# Mutating a minibinder against a PadR-family regulator

The target is a bacterial transcription regulator, a PadR N-terminal domain-containing protein: MPRLTRPTALVLLALARGLRHGFDVLDATGLESGTVYPILRRLEDAGLVRSHWEPVTESRDAGRPPRRYYELTGAGAEAVREARRRHPDAVEVFAPKGAPGGTPHPA

The starting design is a 94-residue minibinder: EPPPYTEAERERYLAMSFDEFLAFMRNDPYVRKFALAIDESDAKALYRHVMRRLERNRGKKAKRSLAALIARLFAQAYDGEPPEDEDEDEDEDQ

Predicted starting complex, target first:
């Protein structure tokens, strides 16, 4: 299992919210790309995350290369529980209390 | 390849609205193909990420132009290309 550091916890929590694409994870976590993508690779190597490309028909219709999507495995869901326990400050990032009328940006 | 952005350029970029950011990408020869293909949701997420990165790195010497930074972000997100050695020193996952 990869080290459960705060950045790793942020990535796991973003995926637990249903974010699947790298831009969405970067946006939600505020982490740099040079941090997020190696974490995703390590989580996938450890069996906590799996990835796939969107169907070619969808990317062709949009005129762009295929997006890479990520999702938690069952073991990943257990790692999320540990992340919440070990990093309550990371949980706060995804659960703003009494937030002002600011708008979270949709993914 | 254009040179790394200066502190003066950083402040100019930080002042860009989302629409100005889109125009920047569409007019840049290295990234316009991505800008023409990106949907609005992805473009907004990218814009916010870039602005946070510019703000977070105030006072640090830039390693790349803004266009090169954007091109690398596209490659990582769409092509699965691993990041080159950059900006991993702020997080403790290494």
């Amino acid at each position: 299992m990869p080290r459960l550091t705060r950045p790793t916890a942020l990535v796991l929590l973003a995926l637990a919210r249903g974010l699947r694409h790298g831009f969405d994870v970067l946006d939600a976590t505020g982490l740099e790309s040079g941090t997020v993508y190696p974490i995703l690779r390590r989580l996938e190597d450890a069996g906590l995350v799996r990835s796939h490309w969107e169907p070619v028909t969808e990317s062709r219709d949009a005129g762009r290369p295929p997006r890479r999507y990520y999702e938690l495995t069952g073991a990943g869901a257990e790692a999320v529980r540990e992340a919440r326990r070990r990093h309550p400050d990371a949980v706060e990032v995804f659960a703003p209390k009494g937030a002002p009328g600011g708008t979270p940006h949709p993914a | 390849e254009p040179p790394p952005y200066t502190e003066a350029e950083r402040e100019r970029y930080l002042a860009m609205s989302f629409d100005e950011f889109l125009a920047f990408m569409r007019n840049d020869p290295y990234v316009r193909k991505f800008a023409l293909a990106i949907d609005e949701s992805d473009a907004k997420a990218l814009y916010r990420h870039v602005m946070r990165r510019l703000e977070r790195n105030r006072g640090k010497k830039a390693k790349r132009s803004l266009a090169a930074l954007i091109a690398r972000l596209f490659a990582q997100a769409y092509d699965g290309e691993p990041p080159e050695d950059e900006d991993e020193d702020e997080d403790e996952d290494q």

The site centers on target Phe23, with the acidic Asp27 and Glu32 to one side and a loop carrying Arg64, Pro65, Pro66 and Arg67 to the other. The starting binder surrounds that phenylalanine with Asp42, Ala45 and Leu46 from helix 4, and Ala77 and Tyr78 from helix 5. Its Arg48, Arg52 and Arg56 pair with the target's acids, while its Asp39 and Asp42 pair with target Arg67.

Nothing here is measured: structures and outcomes alike are predictions. Each design is made from the template, meaning the best design so far, and its mutations carry forward only if it becomes the new template.

## Asp79Ser

In terms of predicted binding, Asp79Ser leaves the binder about on par with the template. Aspartate and serine both merely graze target Trp53, so the charge seems to matter little. The starting design remains the template.

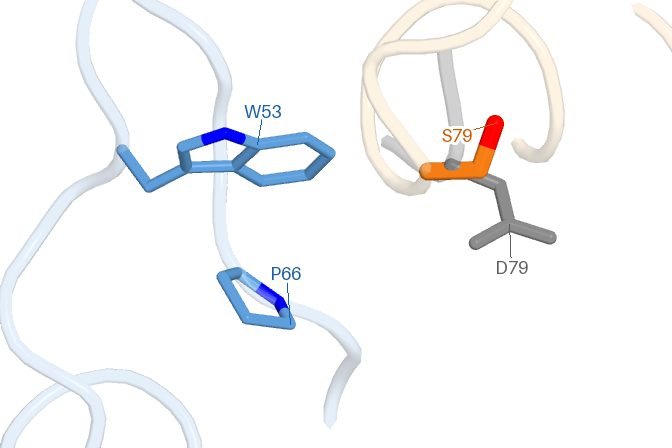
Asp79Ser, with the old side chain in gray, the new one in orange, and target Trp53 and Pro66 in blue. Dashes in these pictures mark polar contacts in a single prediction; only those that persist from model to model count as bonds in the text.

## Leu46Met + Phe74Tyr + Asp79Ser

The computed verdict on Leu46Met + Phe74Tyr + Asp79Ser is greatly improved binding. Met46 rests on target Phe23 as leucine did, while Tyr74 trades a glancing contact with that ring for packing against target Pro65, a favorable aromatic-proline pairing. The pose shifts: binder Ile38 gains a backbone hydrogen bond with target Gly63, and binder Asp42 a salt bridge to target Arg64.

Since Asp79Ser did little alone, the gain probably involves Met46, Tyr74 or both. This design becomes the template.

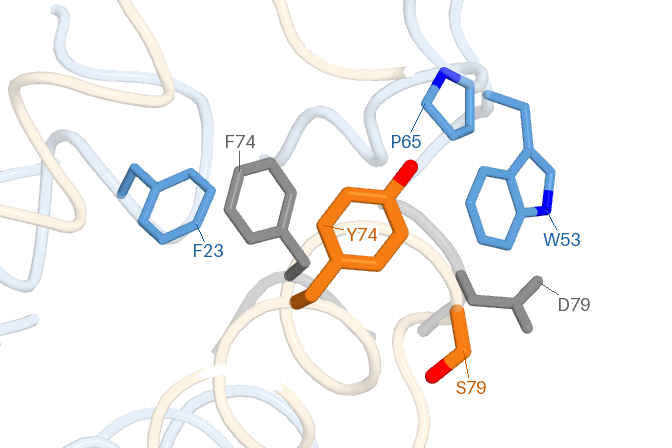
Asp79Ser and Phe74Tyr with target Phe23, Trp53 and Pro65.

## Ala37Gly + Tyr74Ala + Glu86Asp

If you make Ala37Gly + Tyr74Ala + Glu86Asp, predicted binding drops sharply. Ala74 no longer packs against target Pro65, and the new bonds to target Gly63 and Arg64 disappear. Losing the ring is a plausible cause, as binder positions 37 and 86 made only light contacts, though glycine could also loosen its loop.

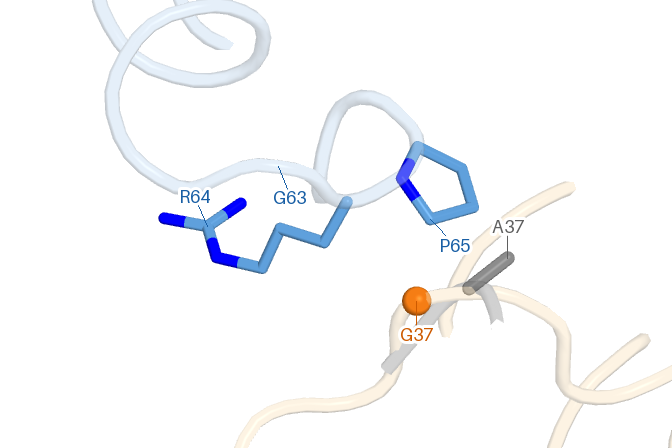
Ala37Gly with target Gly63, Arg64 and Pro65.

## Asp39Ser + Arg56Tyr + Tyr74Arg

When Asp39Ser + Arg56Tyr + Tyr74Arg is introduced, modelled binding is severely weakened, and the binder cannot be placed reliably. In the template, Asp39 pairs with target Arg64 and Arg67, Arg56 with target Glu32, and Tyr74 lies against target Pro65. Any of these losses could be responsible.

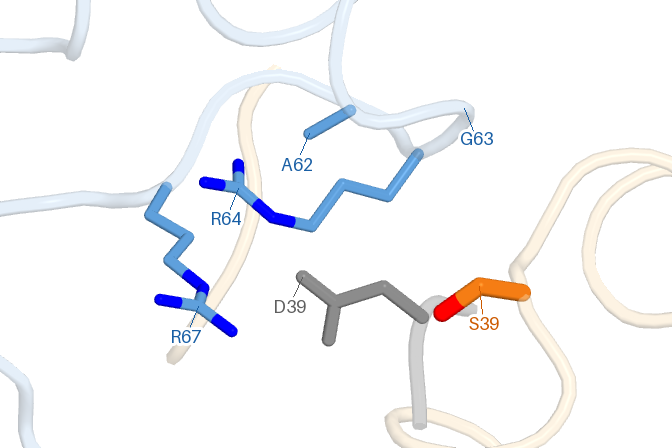
Asp39Ser with target Ala62, Gly63, Arg64 and Arg67.

## Arg52Tyr

With Arg52Tyr, the binder is expected to hold the target far less firmly. Arg52 forms a salt bridge with target Asp27 and leans on target Gly30. The mutant has no dependable pose to inspect, but a rigid, neutral ring presumably cannot stand in for a long cation here.

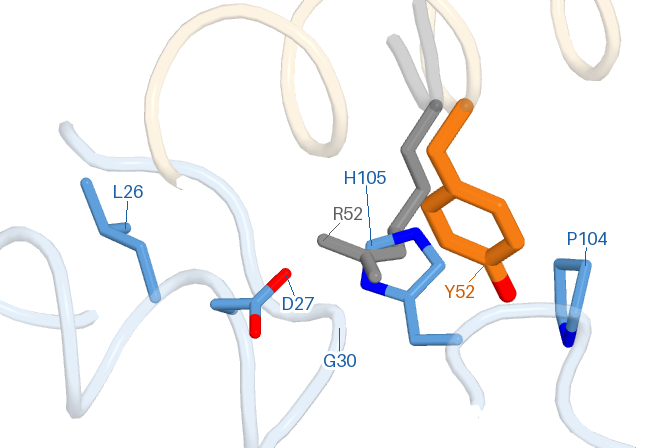
Arg52Tyr with target residues including Leu26, Asp27 and Gly30.

## Arg56Phe

For binding the target, Arg56Phe is predicted to be far inferior to the template. Arginine hydrogen-bonds to the backbone of target Gly30 and pairs with target Glu32. Phenylalanine can do neither and only brushes that glutamate, which also loses its salt bridge from binder Arg53. This edge appears to need polar partners.

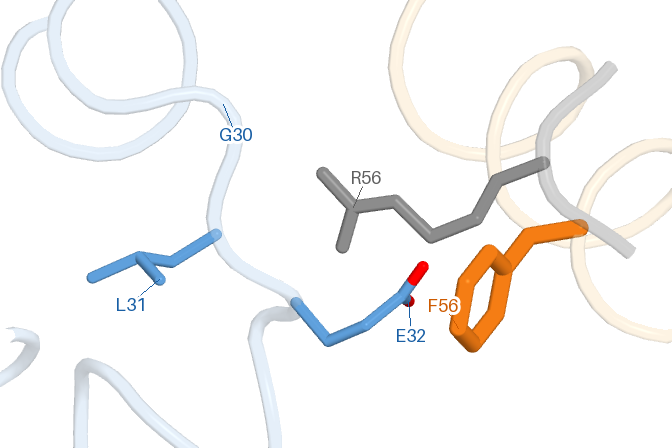
Arg56Phe with target Gly30, Leu31 and Glu32.

## Ala45Gly + Glu90Pro + Glu92Leu

The verdict on Ala45Gly + Glu90Pro + Glu92Leu is much reduced predicted binding, with no trustworthy pose. Gly45 removes a methyl group from against target Phe23 and may destabilize helix 4. The glutamates, in the binder's acidic tail, only skimmed the target, although proline could redirect that tail.

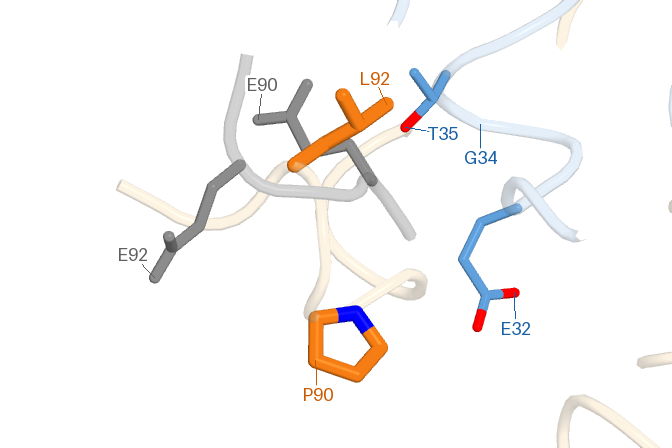
Glu90Pro and Glu92Leu laid onto the template's pose, with target Glu32, Gly34 and Thr35.

## Phe34Ile + Asp39Pro + Glu81Gly

Make Phe34Ile + Asp39Pro + Glu81Gly, and computed binding goes down. Pro39 still rests against target Arg64 but cannot keep aspartate's salt bridges to it and to target Arg67, and the backbone bond to target Gly63 goes too. That may explain the decline, though binder position 34, away from the interface, could affect the fold, and Gly81 gives up a faint contact with target Arg41.

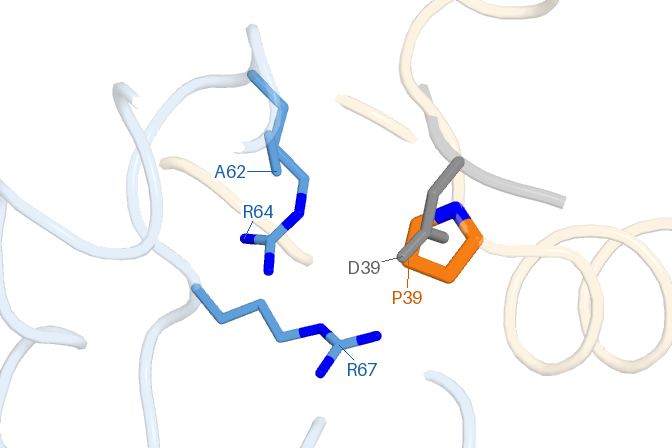
Asp39Pro with target Ala62, Arg64 and Arg67.

## Asp42Gln + His49Tyr + Pro82Asp

Introducing Asp42Gln + His49Tyr + Pro82Asp greatly weakens predicted binding. There are new contacts: Tyr49 hydrogen-bonds to target Ser33, and Asp82 pairs with target Arg41. But the neutral Gln42, while still against target Phe23, forfeits the salt bridges to target Arg64 and Arg67. The additions apparently do not make up for a looser hold on that loop.

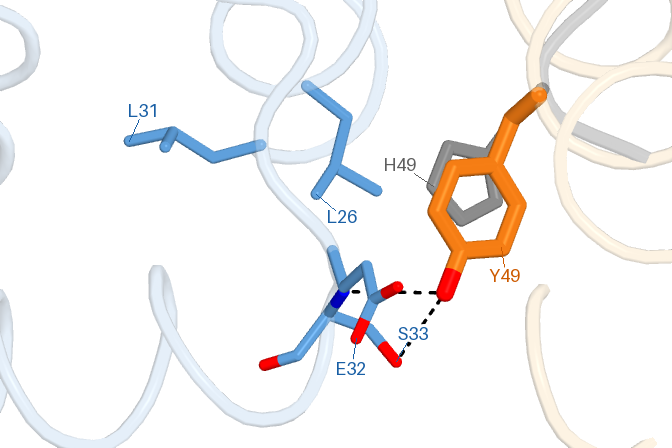
His49Tyr with target Leu26, Leu31, Glu32 and Ser33.

## Gln94Leu

With Gln94Leu, the modelled binder holds the target much less firmly. The terminal glutamine hardly reaches target Arg3 and Thr5, and leucine makes no lasting contact. Hydrogen bonds to target Gly63 and Ser33 vanish elsewhere, but the local contacts do not explain so large an effect.

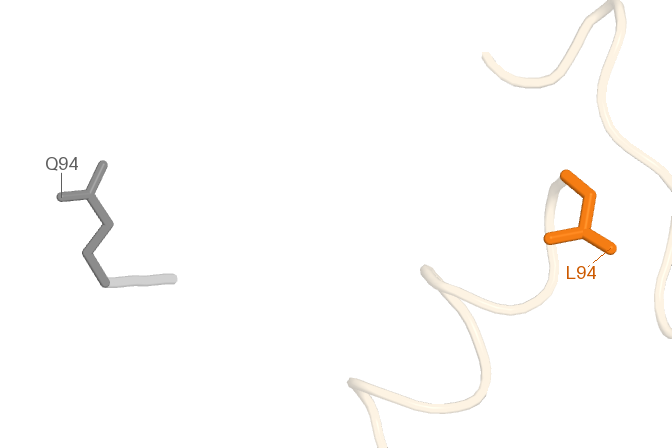
Gln94Leu, with the template laid onto the new pose and no target residue near enough to draw.

## Ala45Ile + Tyr78Thr + Asp89Glu

In predicted binding, Ala45Ile + Tyr78Thr + Asp89Glu falls far below the template, and its placement is uncertain. Isoleucine may crowd target Phe23 where alanine fitted, and threonine is probably too short to cover target Arg64, Pro65 and Arg67 as Tyr78 does. Binder Asp89 bonds to target Gly34 through its backbone, which glutamate could in principle preserve.

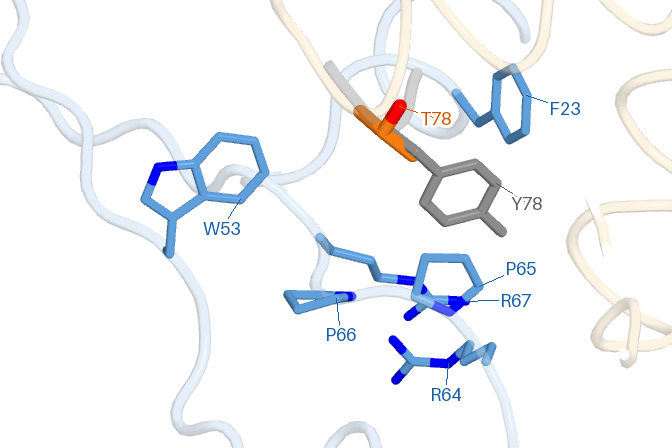
Tyr78Thr with target Phe23, Trp53 and Arg64 through Arg67.

## Met46Phe

The computed verdict on Met46Phe is a large loss of binding. Methionine lies against target Phe23, as leucine did before it, whereas phenylalanine yields no convincing complex. The likely reading is that this space accepts an aliphatic chain but not a broad, rigid ring.

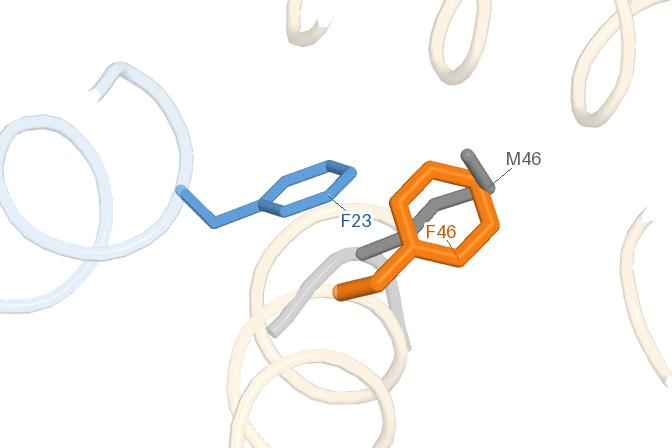
Met46Phe with target Phe23.

## Ala37Thr + Tyr74Phe + Glu92Tyr

If you make Ala37Thr + Tyr74Phe + Glu92Tyr, expected binding falls steeply. Thr37 skirts the target loop much as alanine did, and Tyr92 finds no stable partner. Phe74 loses the contact with target Pro65, and bonds to target Gly63, Arg64 and Ser33 go as well. This fits a role for the tyrosine hydroxyl in seating the ring, without isolating it.

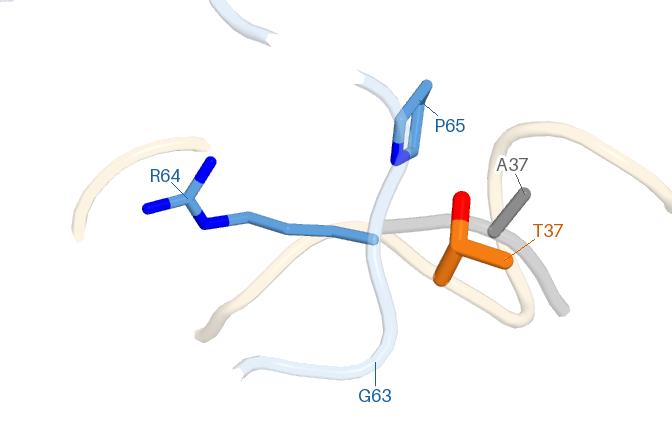
Ala37Thr with target Gly63, Arg64 and Pro65.

## His49Phe + Ala77Phe + Tyr78Val

When His49Phe + Ala77Phe + Tyr78Val enters the template, predicted binding is greatly weakened and no clear pose emerges. Phe49 removes a polar group beside target Glu32, Phe77 adds bulk where alanine already meets target Phe23, and Val78 takes a ring away from the target loop. Each could contribute.

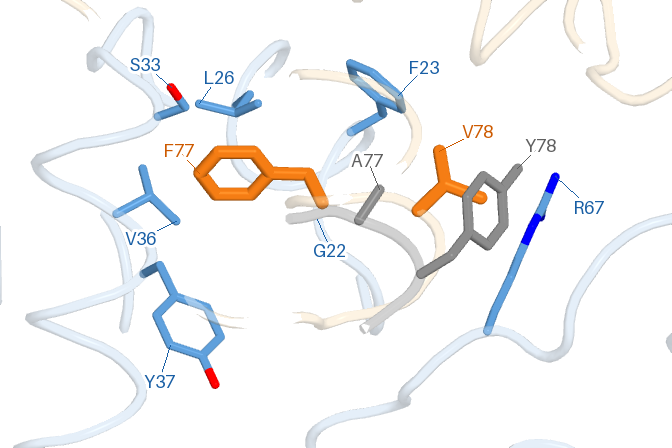
Ala77Phe and Tyr78Val with target residues including Phe23, Leu26, Tyr37 and Arg67.

## Ala45Glu + Ala77Trp + Glu90Gln

With Ala45Glu + Ala77Trp + Glu90Gln, the binder's computed hold is far weaker, again without a reliable pose. Both alanines sit directly against target Phe23, so crowding is a reasonable suspicion, and Glu45 may also be repelled by target Asp27. Gln90 is a milder change at a marginal contact.

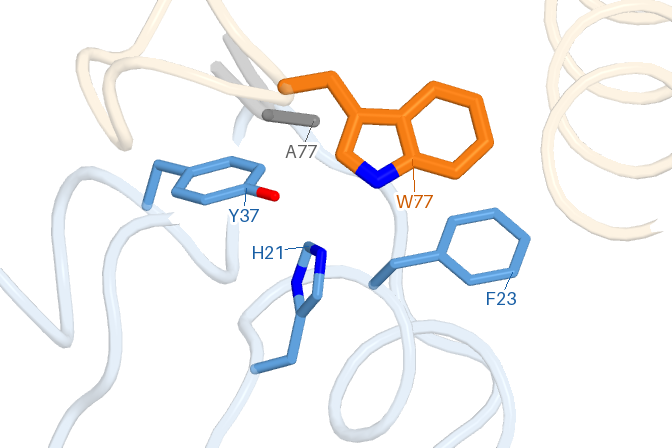
Ala77Trp with target His21, Phe23 and Tyr37.

## Ala77Gly

In terms of binding the target, Ala77Gly is predicted to be superior to the template. Alanine pressed on target Phe23, while glycine only grazes target His21, Phe23 and Tyr37. Binder Asp42 gains a hydrogen bond to target His21, and binder Pro82 and Pro83 settle on target Tyr37 and Gly34, although contacts with target Gly30 and Thr35 are lost.

Glycine usually costs helix stability, but removing the methyl may let its neighbors fit more closely. This design becomes the template.

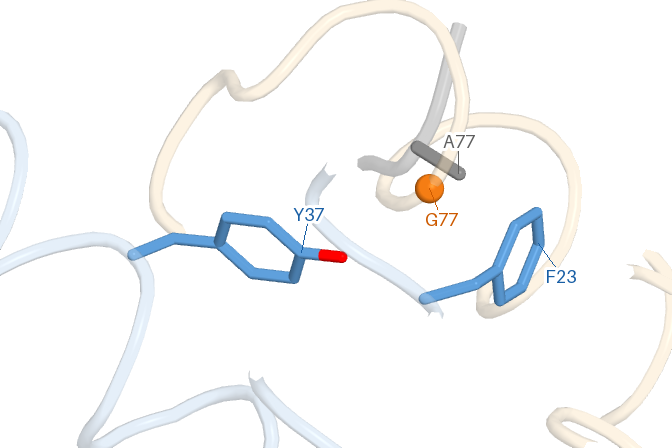
Ala77Gly with target Phe23 and Tyr37.

## Tyr30Arg + Ala37Ser + Arg53His

The verdict on Tyr30Arg + Ala37Ser + Arg53His is improved predicted binding. His53 replaces a salt bridge to target Glu32 with a hydrogen bond and packing, and binder Asn57 now bonds to the same glutamate. Binder position 30 stays off the interface, and Ser37 touches the target loop as lightly as alanine did. The contacts point toward His53, but the mutations cannot be separated. All three pass into the new template.

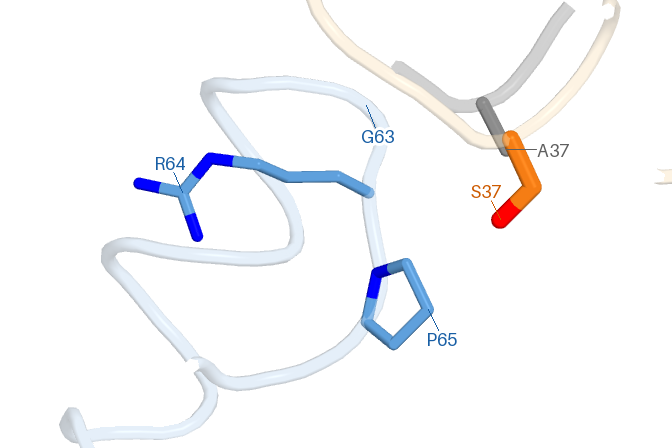
Ala37Ser with target Gly63, Arg64 and Pro65.

## Tyr78Ile + Glu81Phe + Glu90Tyr

Make Tyr78Ile + Glu81Phe + Glu90Tyr, and modelled binding plunges. Ile78 keeps target Pro65 but lets go of target Phe23, Arg64 and Arg67. Glu81, which in this template forms salt bridges with target Arg41 and Arg68, gives way to a ring lying on target Trp53. Tyr90 loses the contact with target Gly34. The new aromatic packing seems poor compensation.

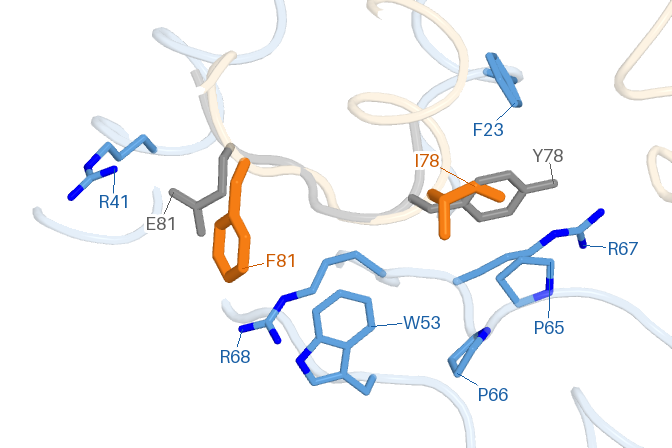
Tyr78Ile and Glu81Phe with target residues including Phe23, Arg41, Trp53, Pro65 and Arg68.

## Glu81Ser

When Glu81Ser is introduced, predicted binding is weakened. Serine makes no persistent contact, so the salt bridges to target Arg41 and Arg68 are gone, and binder Ile38, Tyr78 and Ser79 also lose contacts. The glutamate's charge and reach probably help secure this side of the interface.

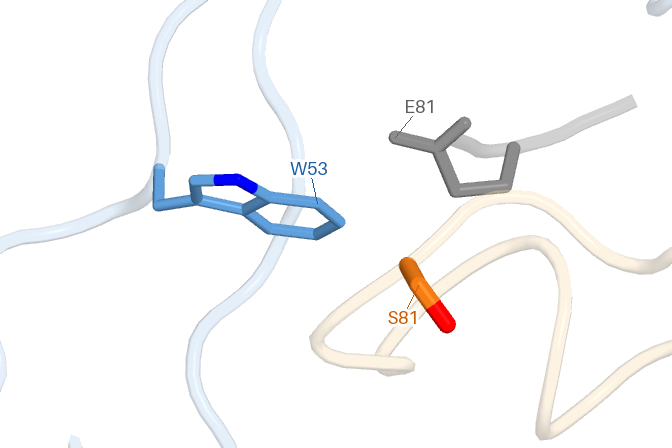
Glu81Ser with target Trp53, the template laid onto the new pose.

## The final design

The best design carries Tyr30Arg + Ala37Ser + Leu46Met + Arg53His + Phe74Tyr + Ala77Gly + Asp79Ser. It is predicted to bind far better than the start, and its interface is modelled with confidence.

Its sequence is: EPPPYTEAERERYLAMSFDEFLAFMRNDPRVRKFALSIDESDAKAMYRHVMRHLERNRGKKAKRSLAALIARLYAQGYSGEPPEDEDEDEDEDQ

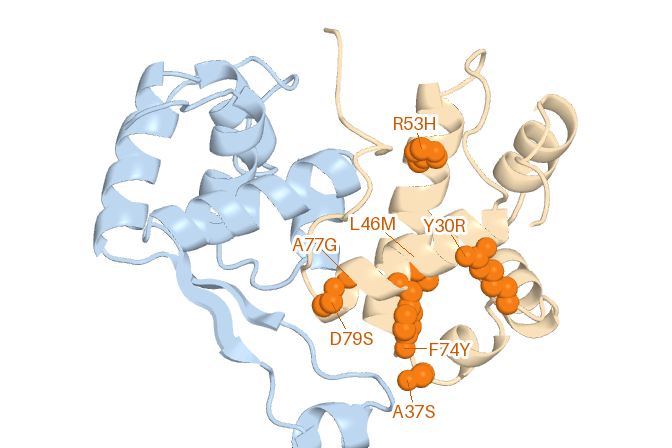
The final complex, with the target in pale blue, the binder in pale orange and side chains that differ from the start as orange spheres.

## What this target wants

The predictions favor a close but uncrowded fit around target Phe23: alanine at binder position 45, a flexible aliphatic chain such as methionine at 46, and glycine at 77. Against target Pro65 and its loop, they favor tyrosines at binder positions 74 and 78, with Asp39 and Asp42 meeting the target's arginines, although that evidence comes from combined mutations. The backbone bond from binder Ile38 to target Gly63 is often missing in poorer designs.

On the flanks, the predictions favor complementary charge and hydrogen bonding. Binder Arg52 and Arg56 face target Asp27 and Glu32, probably helped by binder His53, and binder Glu81 faces target Arg41 and Arg68.

They disfavor aromatic replacements at binder positions 46, 52 and 56 and, less certainly, bulk at 45 or 77, smaller side chains at 74 or 78, and neutral ones at 39 or 42. Even the binder's terminal Gln94 is sensitive, so light contact is no guarantee that a position is free to change.